# A minibinder against phosphoribosyl-AMP cyclohydrolase

The binder covered a mixed surface on phosphoribosyl-AMP cyclohydrolase from Streptomyces coelicolor, formed by several strands, their adjoining loops and the end of a helix. This surface offered the nonpolar side chains of tryptophan and valine, accessible backbone groups, and a charged patch of aspartate and lysine.

Target sequence: MTSSSPTGGGPGRPSALAPEIADRLKRSADGLLPAIAQQYDTGEVLMLGWMDDEALHRTLTTGRCTYWSRSRGEYWVKGDTSGHFQWVKSVALDCDADTVLVKVDQVGAACHTGTRTCFDTDVLLADQ

Starting binder, 63 residues: SLPYYNDPSFVRGPIASYEQLLAESGGESEATVQRYKEKIAFYKRELVKAKKREAAWKAANGQ

Backbone model:
């Protein structure tokens, strides 16, 4: 039985991400950065996903917020299945370049559970 | 290549997304339906601007 090797993507693999961005990133041991998705007009925090260099590149250049799925070993455009796309408005790195902030227009629900955000239902301390 | 901010397809995408939500909104509140309509109207206005930016970019880059 022949094994197949991954081609064209994944953490630690070649990416089209601009070198001046790639050289600044402080990636986790798995070659990933956390990415916070925030609704661009209300400021609500929607979810956290993970990006490698190529996911970040696609997010920057296509306007479709794109993550890396560790469980599926593949890139994932938010909304491809549900239609609940995250249309990209802006992308920033935090001060240490180890976290991505993506401001998006989130169509419909961000969370796979059907809620608007992944933070809507299990509140440990309510707004004071 | 054309930056995505100047590409009308990035504005047509959200329009199509919200139009689909509006078409499927039979169980949604009136406030939610109105919000979808407002998003569609907003992006239609943005589409006019994006078409102008695309034309300006093409003129500047030999199109």
């Amino acid at each position: 039985m022949t094994s197949s090797s991954p081609t064209g993507g994944g953490p630690g693999r070649p990416s089209a991400l601009a070198p001046e961005i790639a050289d600044r990133l402080k990636r986790s041991a798995d070659g990933l950065l956390p990415a916070i998705a925030q609704q661009y007009d209300t400021g609500e925090v929607l979810m956290l996903g993970w990006m490698d260099d190529e996911a970040l590149h696609r997010t920057l250049t296509t306007g479709r917020c794109t993550y890396w799925s560790r469980s599926r070993g593949e890139y994932w455009v938010k909304g491809d299945t549900s239609g609940h796309f995250q249309w990209v408005k802006s992308v920033a790195l935090d001060c240490d370049a180890d976290t991505v902030l993506v401001k998006v227009d989130q169509v419909g629900a961000a969370c796979h559970t059907g809620t608007r955000t992944c933070f809507d239902t299990d509140v440990l301390l309510a707004d004071q | 290549s054309l930056p995505y901010y100047n590409d009308p397809s990035f504005v047509r995408g959200p329009i199509a997304s919200y139009e689909q939500l509006l078409a499927e909104s039979g169980g949604e509140s009136e406030a939610t339906v109105q919000r979808y309509k407002e998003k569609i109207a907003f992006y239609k206005r943005e589409l006019v601007k994006a078409k102008k930016r695309e034309a300006a970019w093409k003129a500047a880059n030999g199109q």

The binder's first helix lay against the target's Gly63, Trp87, Asp105 and Val107, while its second faced Asp41, Lys89 and Asp105. Each trial made an edit to the best design so far, called the baseline, and was judged against it. All structures and outcomes were computed, and none was verified by experiment.

## Trial 1: F10W

In the F10W variant, the predicted interaction with the target was essentially preserved. Phe10, in the binder's first helix, had rested against the target's Thr62 and Gly63. The larger indole also reached Leu60 and Thr61, but the binder's Tyr4 lost its contact with Gly63. Gain and loss may have offset each other, and the baseline was unchanged.

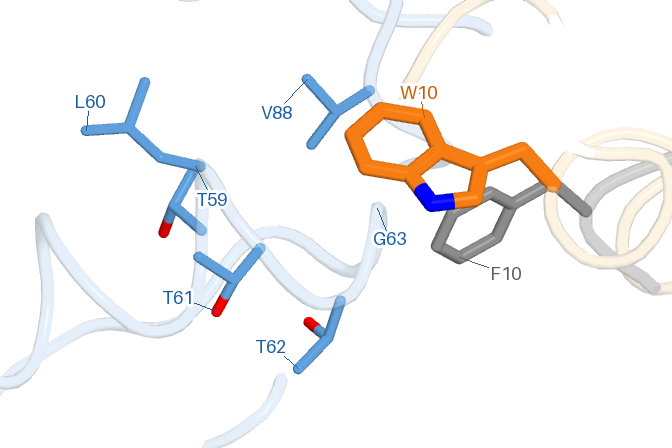
F10W is shown with the old side chain in gray, the new one in orange, and target residues Thr59 to Gly63 and Val88 in blue. Each close-up shows one of several predicted models, with close polar atoms joined by dashes; a bond that most other predictions lack is treated as absent in the text.

## Trial 2: G13Y

The computed effect of G13Y on binding was negative. Gly13, in the binder's first helix, had only grazed the target's Trp87, whereas tyrosine lay against it. The added contact did not account for the decline, although a bulky ring may have been awkward to accommodate there. Glycine was retained.

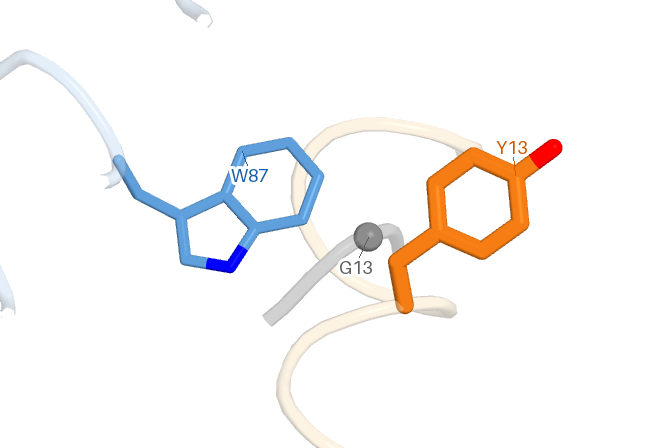
G13Y is shown beside the target's Trp87.

## Trial 3: Y43Q

Calculations indicated that Y43Q disfavored complex formation. Tyr43, in the binder's second helix, had hydrogen-bonded to the target's Lys89 and Asp105 while leaning on Lys89. Glutamine kept the hydrogen bonds but gave up the packing, suggesting that the ring itself contributed. Elsewhere, the binder's Phe10 and Phe42 gained contacts with the target's Thr61 and Tyr40, respectively, and its Tyr4 parted from Gly63. The edit was set aside.

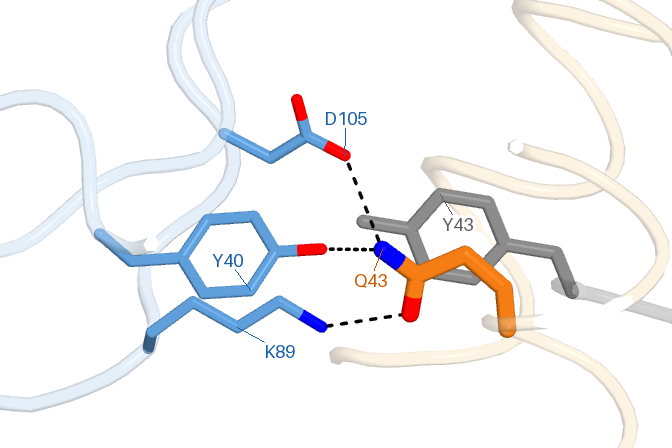
Y43Q is shown with the target's Tyr40, Lys89 and Asp105.

## Trial 4: Y43F

Y43F greatly weakened predicted affinity for the target. Phenylalanine retained the ring of the binder's Tyr43 but lacked the hydroxyl suited to bonding with the target's Lys89 and Asp105. A purely nonpolar ring may have been a poor neighbor for those charges, but the variant could not be placed reliably on the target, so its contacts were unknown. Tyrosine stayed.

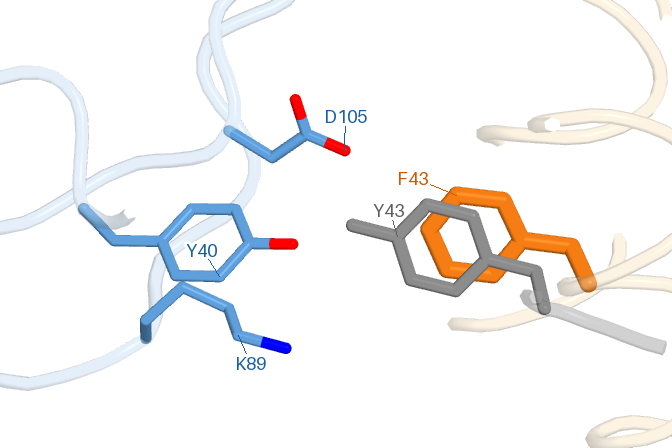
Y43F appears alongside target residues Tyr40, Lys89 and Asp105.

## Trial 5: K39G

With the K39G edit, the binder was expected to bind far less strongly. Lys39, in its second helix, had formed salt bridges with the target's Asp41 and Asp105. Glycine removed the positive charge that complemented these carboxylates, and no dependable binding arrangement emerged. Loss of charge pairing was a likely cause, perhaps compounded by glycine's tendency to destabilize helices. The edit was not kept.

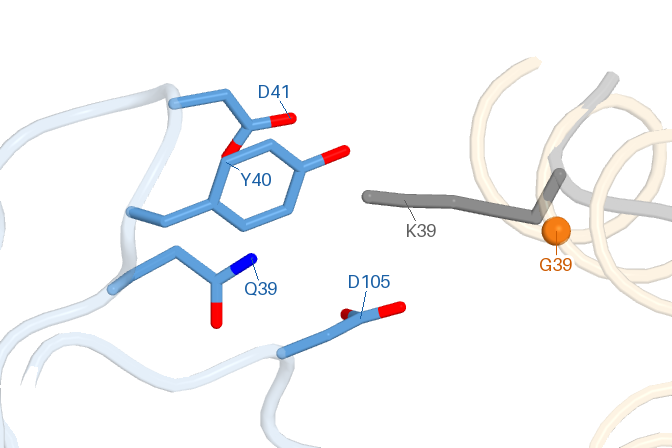
K39G is shown with the target's Gln39, Tyr40, Asp41 and Asp105.

## Trial 6: P14I

Compared with the baseline, P14I was predicted to enhance affinity greatly. Both proline and isoleucine at this position in the binder's first helix lay against the target's Trp87, so no new partner explained the gain. The branched hydrocarbon may have fitted the indole better, and replacing proline restored a backbone amide hydrogen that could have steadied the helix. The P14I variant became the baseline.

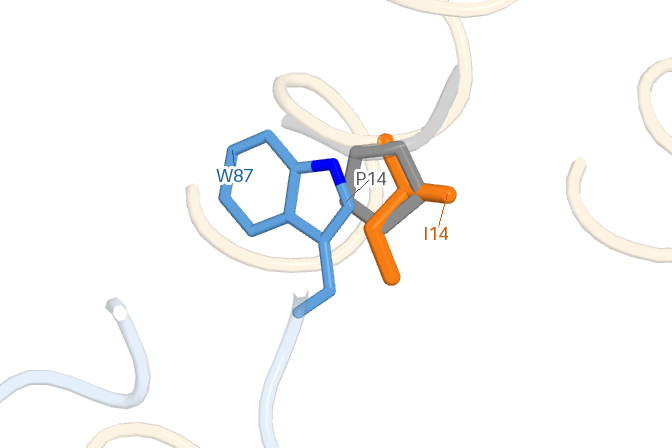
P14I is shown next to the target's Trp87.

## Trial 7: G13S

In the G13S variant, the modelled interaction was about as strong as before. Serine settled against the target's Trp87, which the binder's Gly13 had scarcely reached. A hydrogen bond to the backbone of the target's Val88 passed from the binder's Tyr4 to its Tyr5, which also came to rest on Val88 and Lys89. The small side chain seemed tolerable but brought no clear advantage, and Gly13 remained.

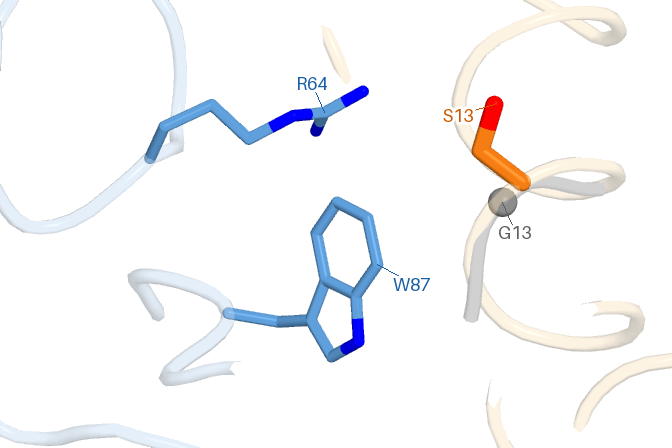
G13S appears with the target's Arg64 and Trp87.

## Trial 8: Y43Q

The predicted effect of Y43Q on binding, now in the presence of Ile14, was negative. The binder's Tyr43 had hydrogen-bonded to the target's Lys89 and Asp105 and pressed against Asp105. Glutamine made only glancing contact with these residues and the target's Tyr40. It apparently could not reproduce tyrosine's combination of packing and polar bonding, and the baseline stood.

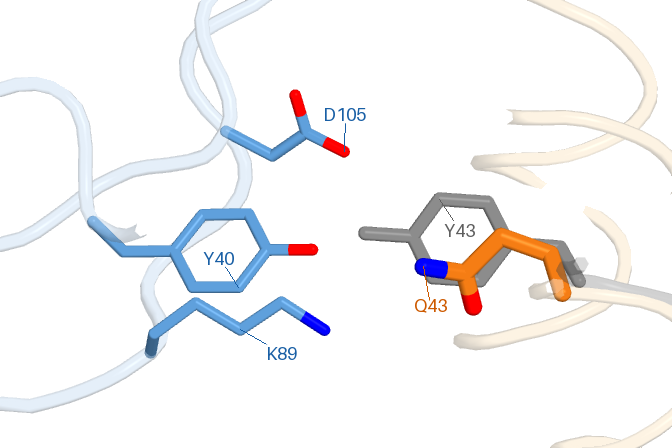
Y43Q is drawn with target residues Tyr40, Lys89 and Asp105.

## Trial 9: F10W

Calculations indicated that F10W, made on the Ile14 baseline, favored complex formation. Here the binder's Phe10 had lain against the target's Gly63 and Trp87. Tryptophan kept those contacts and added a hydrogen bond to the Gly63 backbone, while the binder's Tyr4 gained packing against the target's Val88.

An indole carries an NH donor that a phenyl ring lacks. Its bond to Gly63 had been absent in trial 1, suggesting that Ile14 helped place the ring where the donor was useful. F10W joined P14I in the baseline.

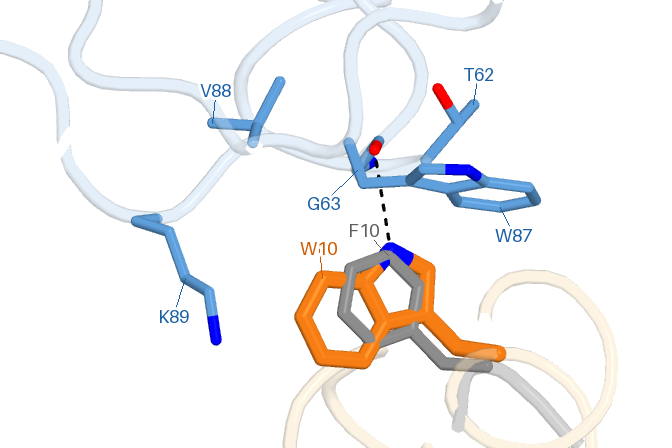
F10W is shown among the target's Thr62, Gly63, Trp87, Val88 and Lys89.

## Trial 10: Y4A

Y4A sharply lowered the computed affinity. Tyr4, in the binder's N-terminal loop, had covered the target's Thr62, Gly63 and Val88 and hydrogen-bonded to the Val88 backbone. Alanine made no lasting contact, so the loop had probably lost an anchor. A new contact between the binder's Ile14 and the target's Asp105 did not compensate, and the edit was dropped.

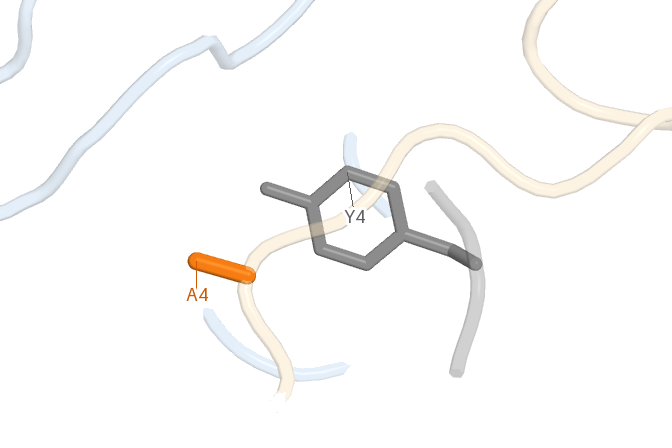
Y4A is shown with the old binder laid onto the new pose and no target residue close enough to draw.

## Trial 11: W10N

Once edited by W10N, the binder was predicted to hold the target much less strongly. Asparagine merely brushed the target's Trp87, losing the indole's packing and its hydrogen bond to Gly63. A donor alone was evidently insufficient without the ring's reach and breadth. The binder's Ser17 also lost its packing against Trp87, while its Leu21 reached the target's Gly108. Trp10 was retained.

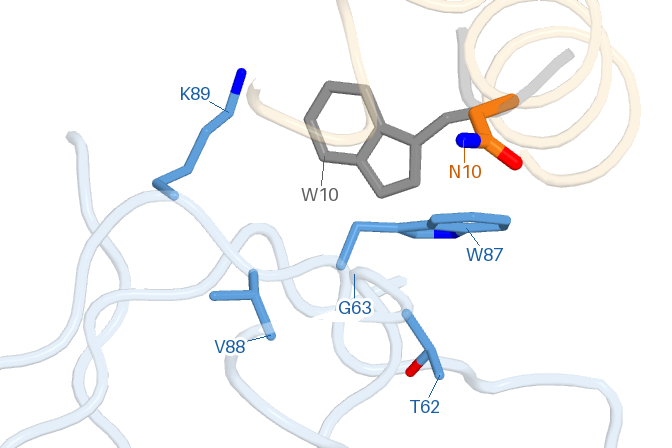
W10N appears among target residues Thr62, Gly63, Trp87, Val88 and Lys89.

## Trial 12: E38R

Relative to the baseline, E38R was predicted to leave affinity roughly intact. Neither glutamate nor arginine at this position in the binder's second helix engaged the target persistently. That probably explained why a charge reversal mattered so little, even directly beside the binder's Lys39. The baseline did not change.

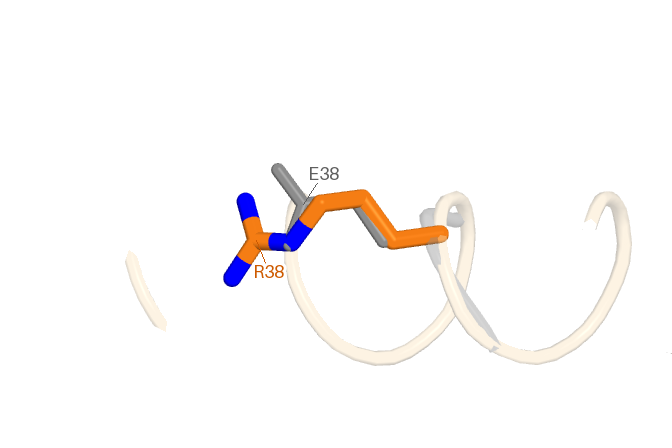
E38R is shown with no target residue near enough to be drawn.

## Trial 13: Y43K

In the Y43K variant, the predicted interaction was severely weakened. The binder's Tyr43 had both packed against and hydrogen-bonded to the target's Lys89 and Asp105. Lysine lost these contacts and brought its positive charge close to Lys89, forming no salt bridge with Asp105. Repulsion probably added to the cost of removing tyrosine, and the edit was discarded.

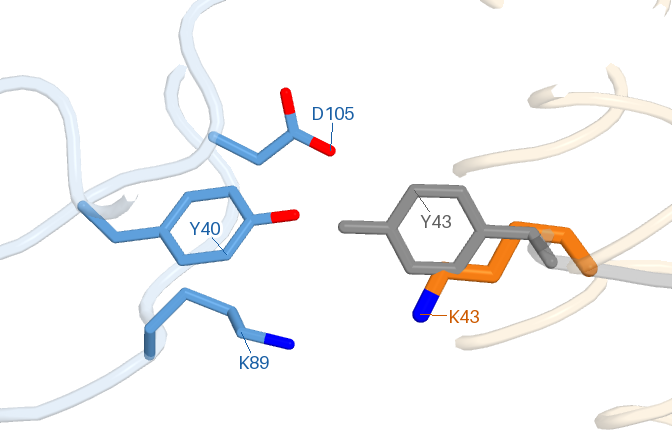
Y43K is shown with the target's Tyr40, Lys89 and Asp105.

## Trial 14: Y43A

The modelled effect of Y43A on binding was unfavorable. Alanine sustained none of the contacts between the binder's Tyr43 and the target's Lys89 and Asp105. The penalty was nevertheless milder than with lysine or, on an earlier baseline, phenylalanine. Leaving this site vacant may have cost less than filling it with mismatched chemistry. The baseline kept Tyr43.

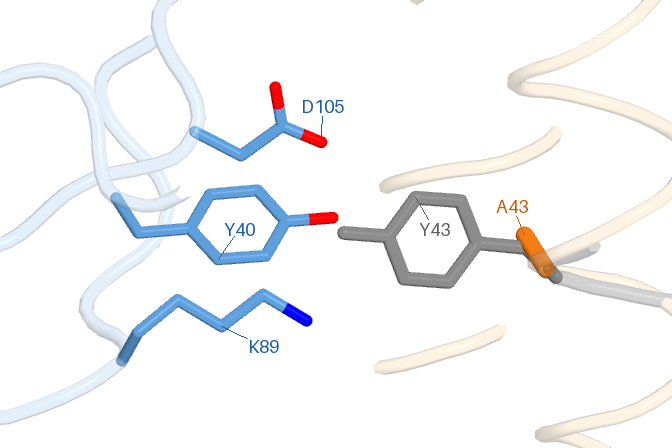
Y43A appears with target residues Tyr40, Lys89 and Asp105.

## Trial 15: Y18N

According to the calculations, Y18N strongly disfavored complex formation. Tyr18, in the binder's first helix, had hydrogen-bonded to the target's Asp105 and lain across Asp105 and Val107. Asparagine was probably too short and polar to serve both roles, although the variant's placement was too uncertain to show what it touched. The edit was not carried forward.

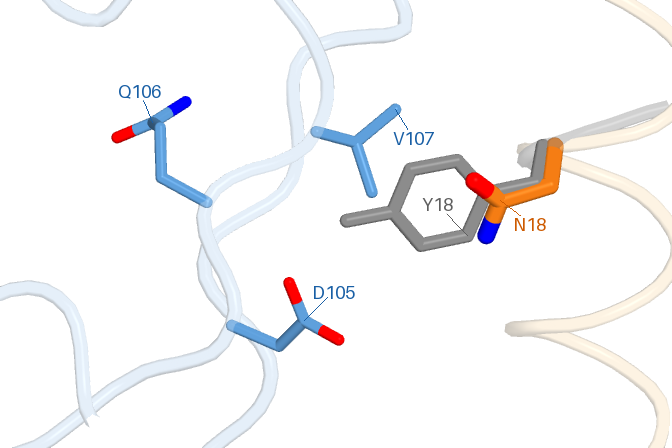
The Y18N variant is laid onto the earlier design's pose, beside the target's Asp105, Gln106 and Val107.

## Trial 16: Y4T

Y4T greatly reduced the expected affinity. Threonine offered a hydroxyl, but it kept neither the binder loop's hydrogen bond to the target's Val88 nor the packing against Thr62, Gly63 and Val88. The binder's Ser17 also ceased to rest on the target's Trp87. As with alanine, the result suggested that this position needed tyrosine's length and aromatic surface, and Tyr4 stayed.

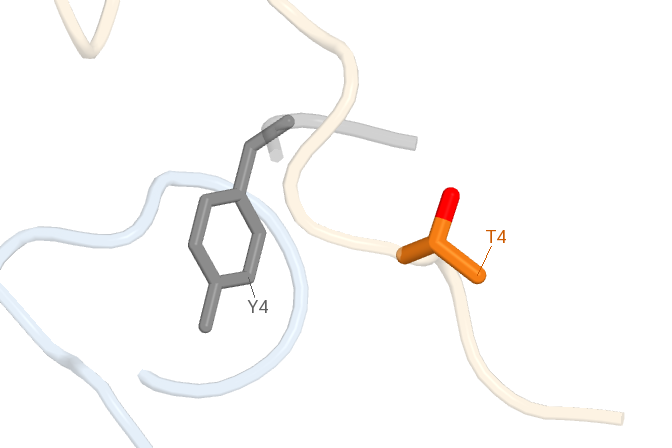
Y4T is shown with the old binder superimposed on the new pose and no target residue within drawing distance.

## Trial 17: A60R

With A60R, the binder was predicted to bind about as strongly as before. Position 60, late in its second helix, had no sustained contact with the target as either alanine or arginine. The binder's Ser17 lost its packing against the target's Trp87 without evident cost. The baseline was left as it was.

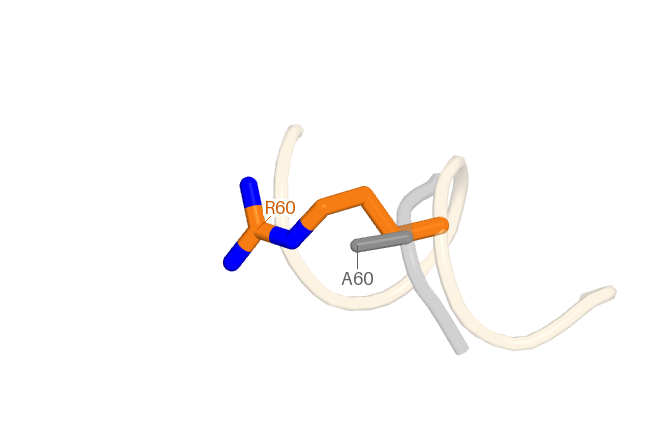
A60R is shown with no target residue close enough to appear.

## The final design

The best design carried P14I and F10W and was predicted to bind far better than the starting binder.

Final sequence: SLPYYNDPSWVRGIIASYEQLLAESGGESEATVQRYKEKIAFYKRELVKAKKREAAWKAANGQ

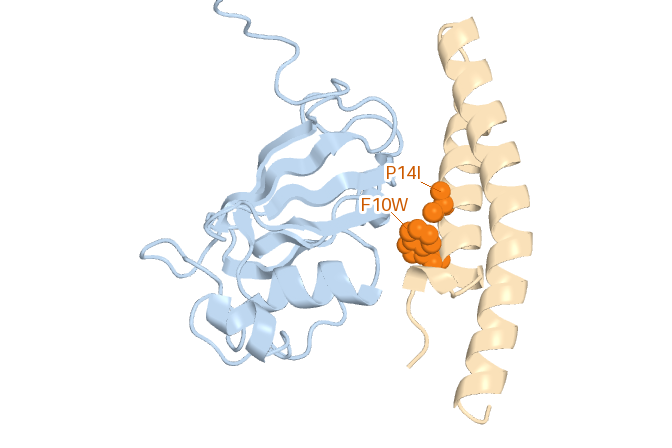
The whole final complex is shown with the target in pale blue, the binder in pale orange, and the side chains from F10W and P14I as orange spheres.

## What the target wanted from a binder

Around the target's Gly63, Trp87 and Val88, the predictions favored substantial side chains that combined packing with backbone recognition. The binder's Tyr4 bonded to Val88, Ile14 rested on Trp87, and Trp10 spanned Gly63 and Trp87 while bonding to the former. Tryptophan surpassed phenylalanine only once Ile14 was present. Binder position 13 was better kept small, as glycine or serine.

At the charged patch, the predictions favored a positive Lys39 on the binder to pair with the target's Asp41 and Asp105; in the final model it also hydrogen-bonded to the target's Tyr40. They favored tyrosine at binder positions 18 and 43, where a ring and a hydroxyl together could engage Asp105 and the neighboring Val107 or Lys89. The binder's Ser17 bonded to Trp87 and, with Leu21, covered Val107, while its Arg35 sat near the like charge of the target's Arg116, but these binder positions were not varied.

The predictions disfavored short replacements at binder positions 4, 10 and 18, tyrosine at 13, proline at 14 and glycine at 39. They also disfavored every replacement tried for Tyr43, especially a ring without its hydroxyl or a positive charge beside the target's Lys89. Arginine at binder positions 38 and 60, outside the contact surface, made little predicted difference.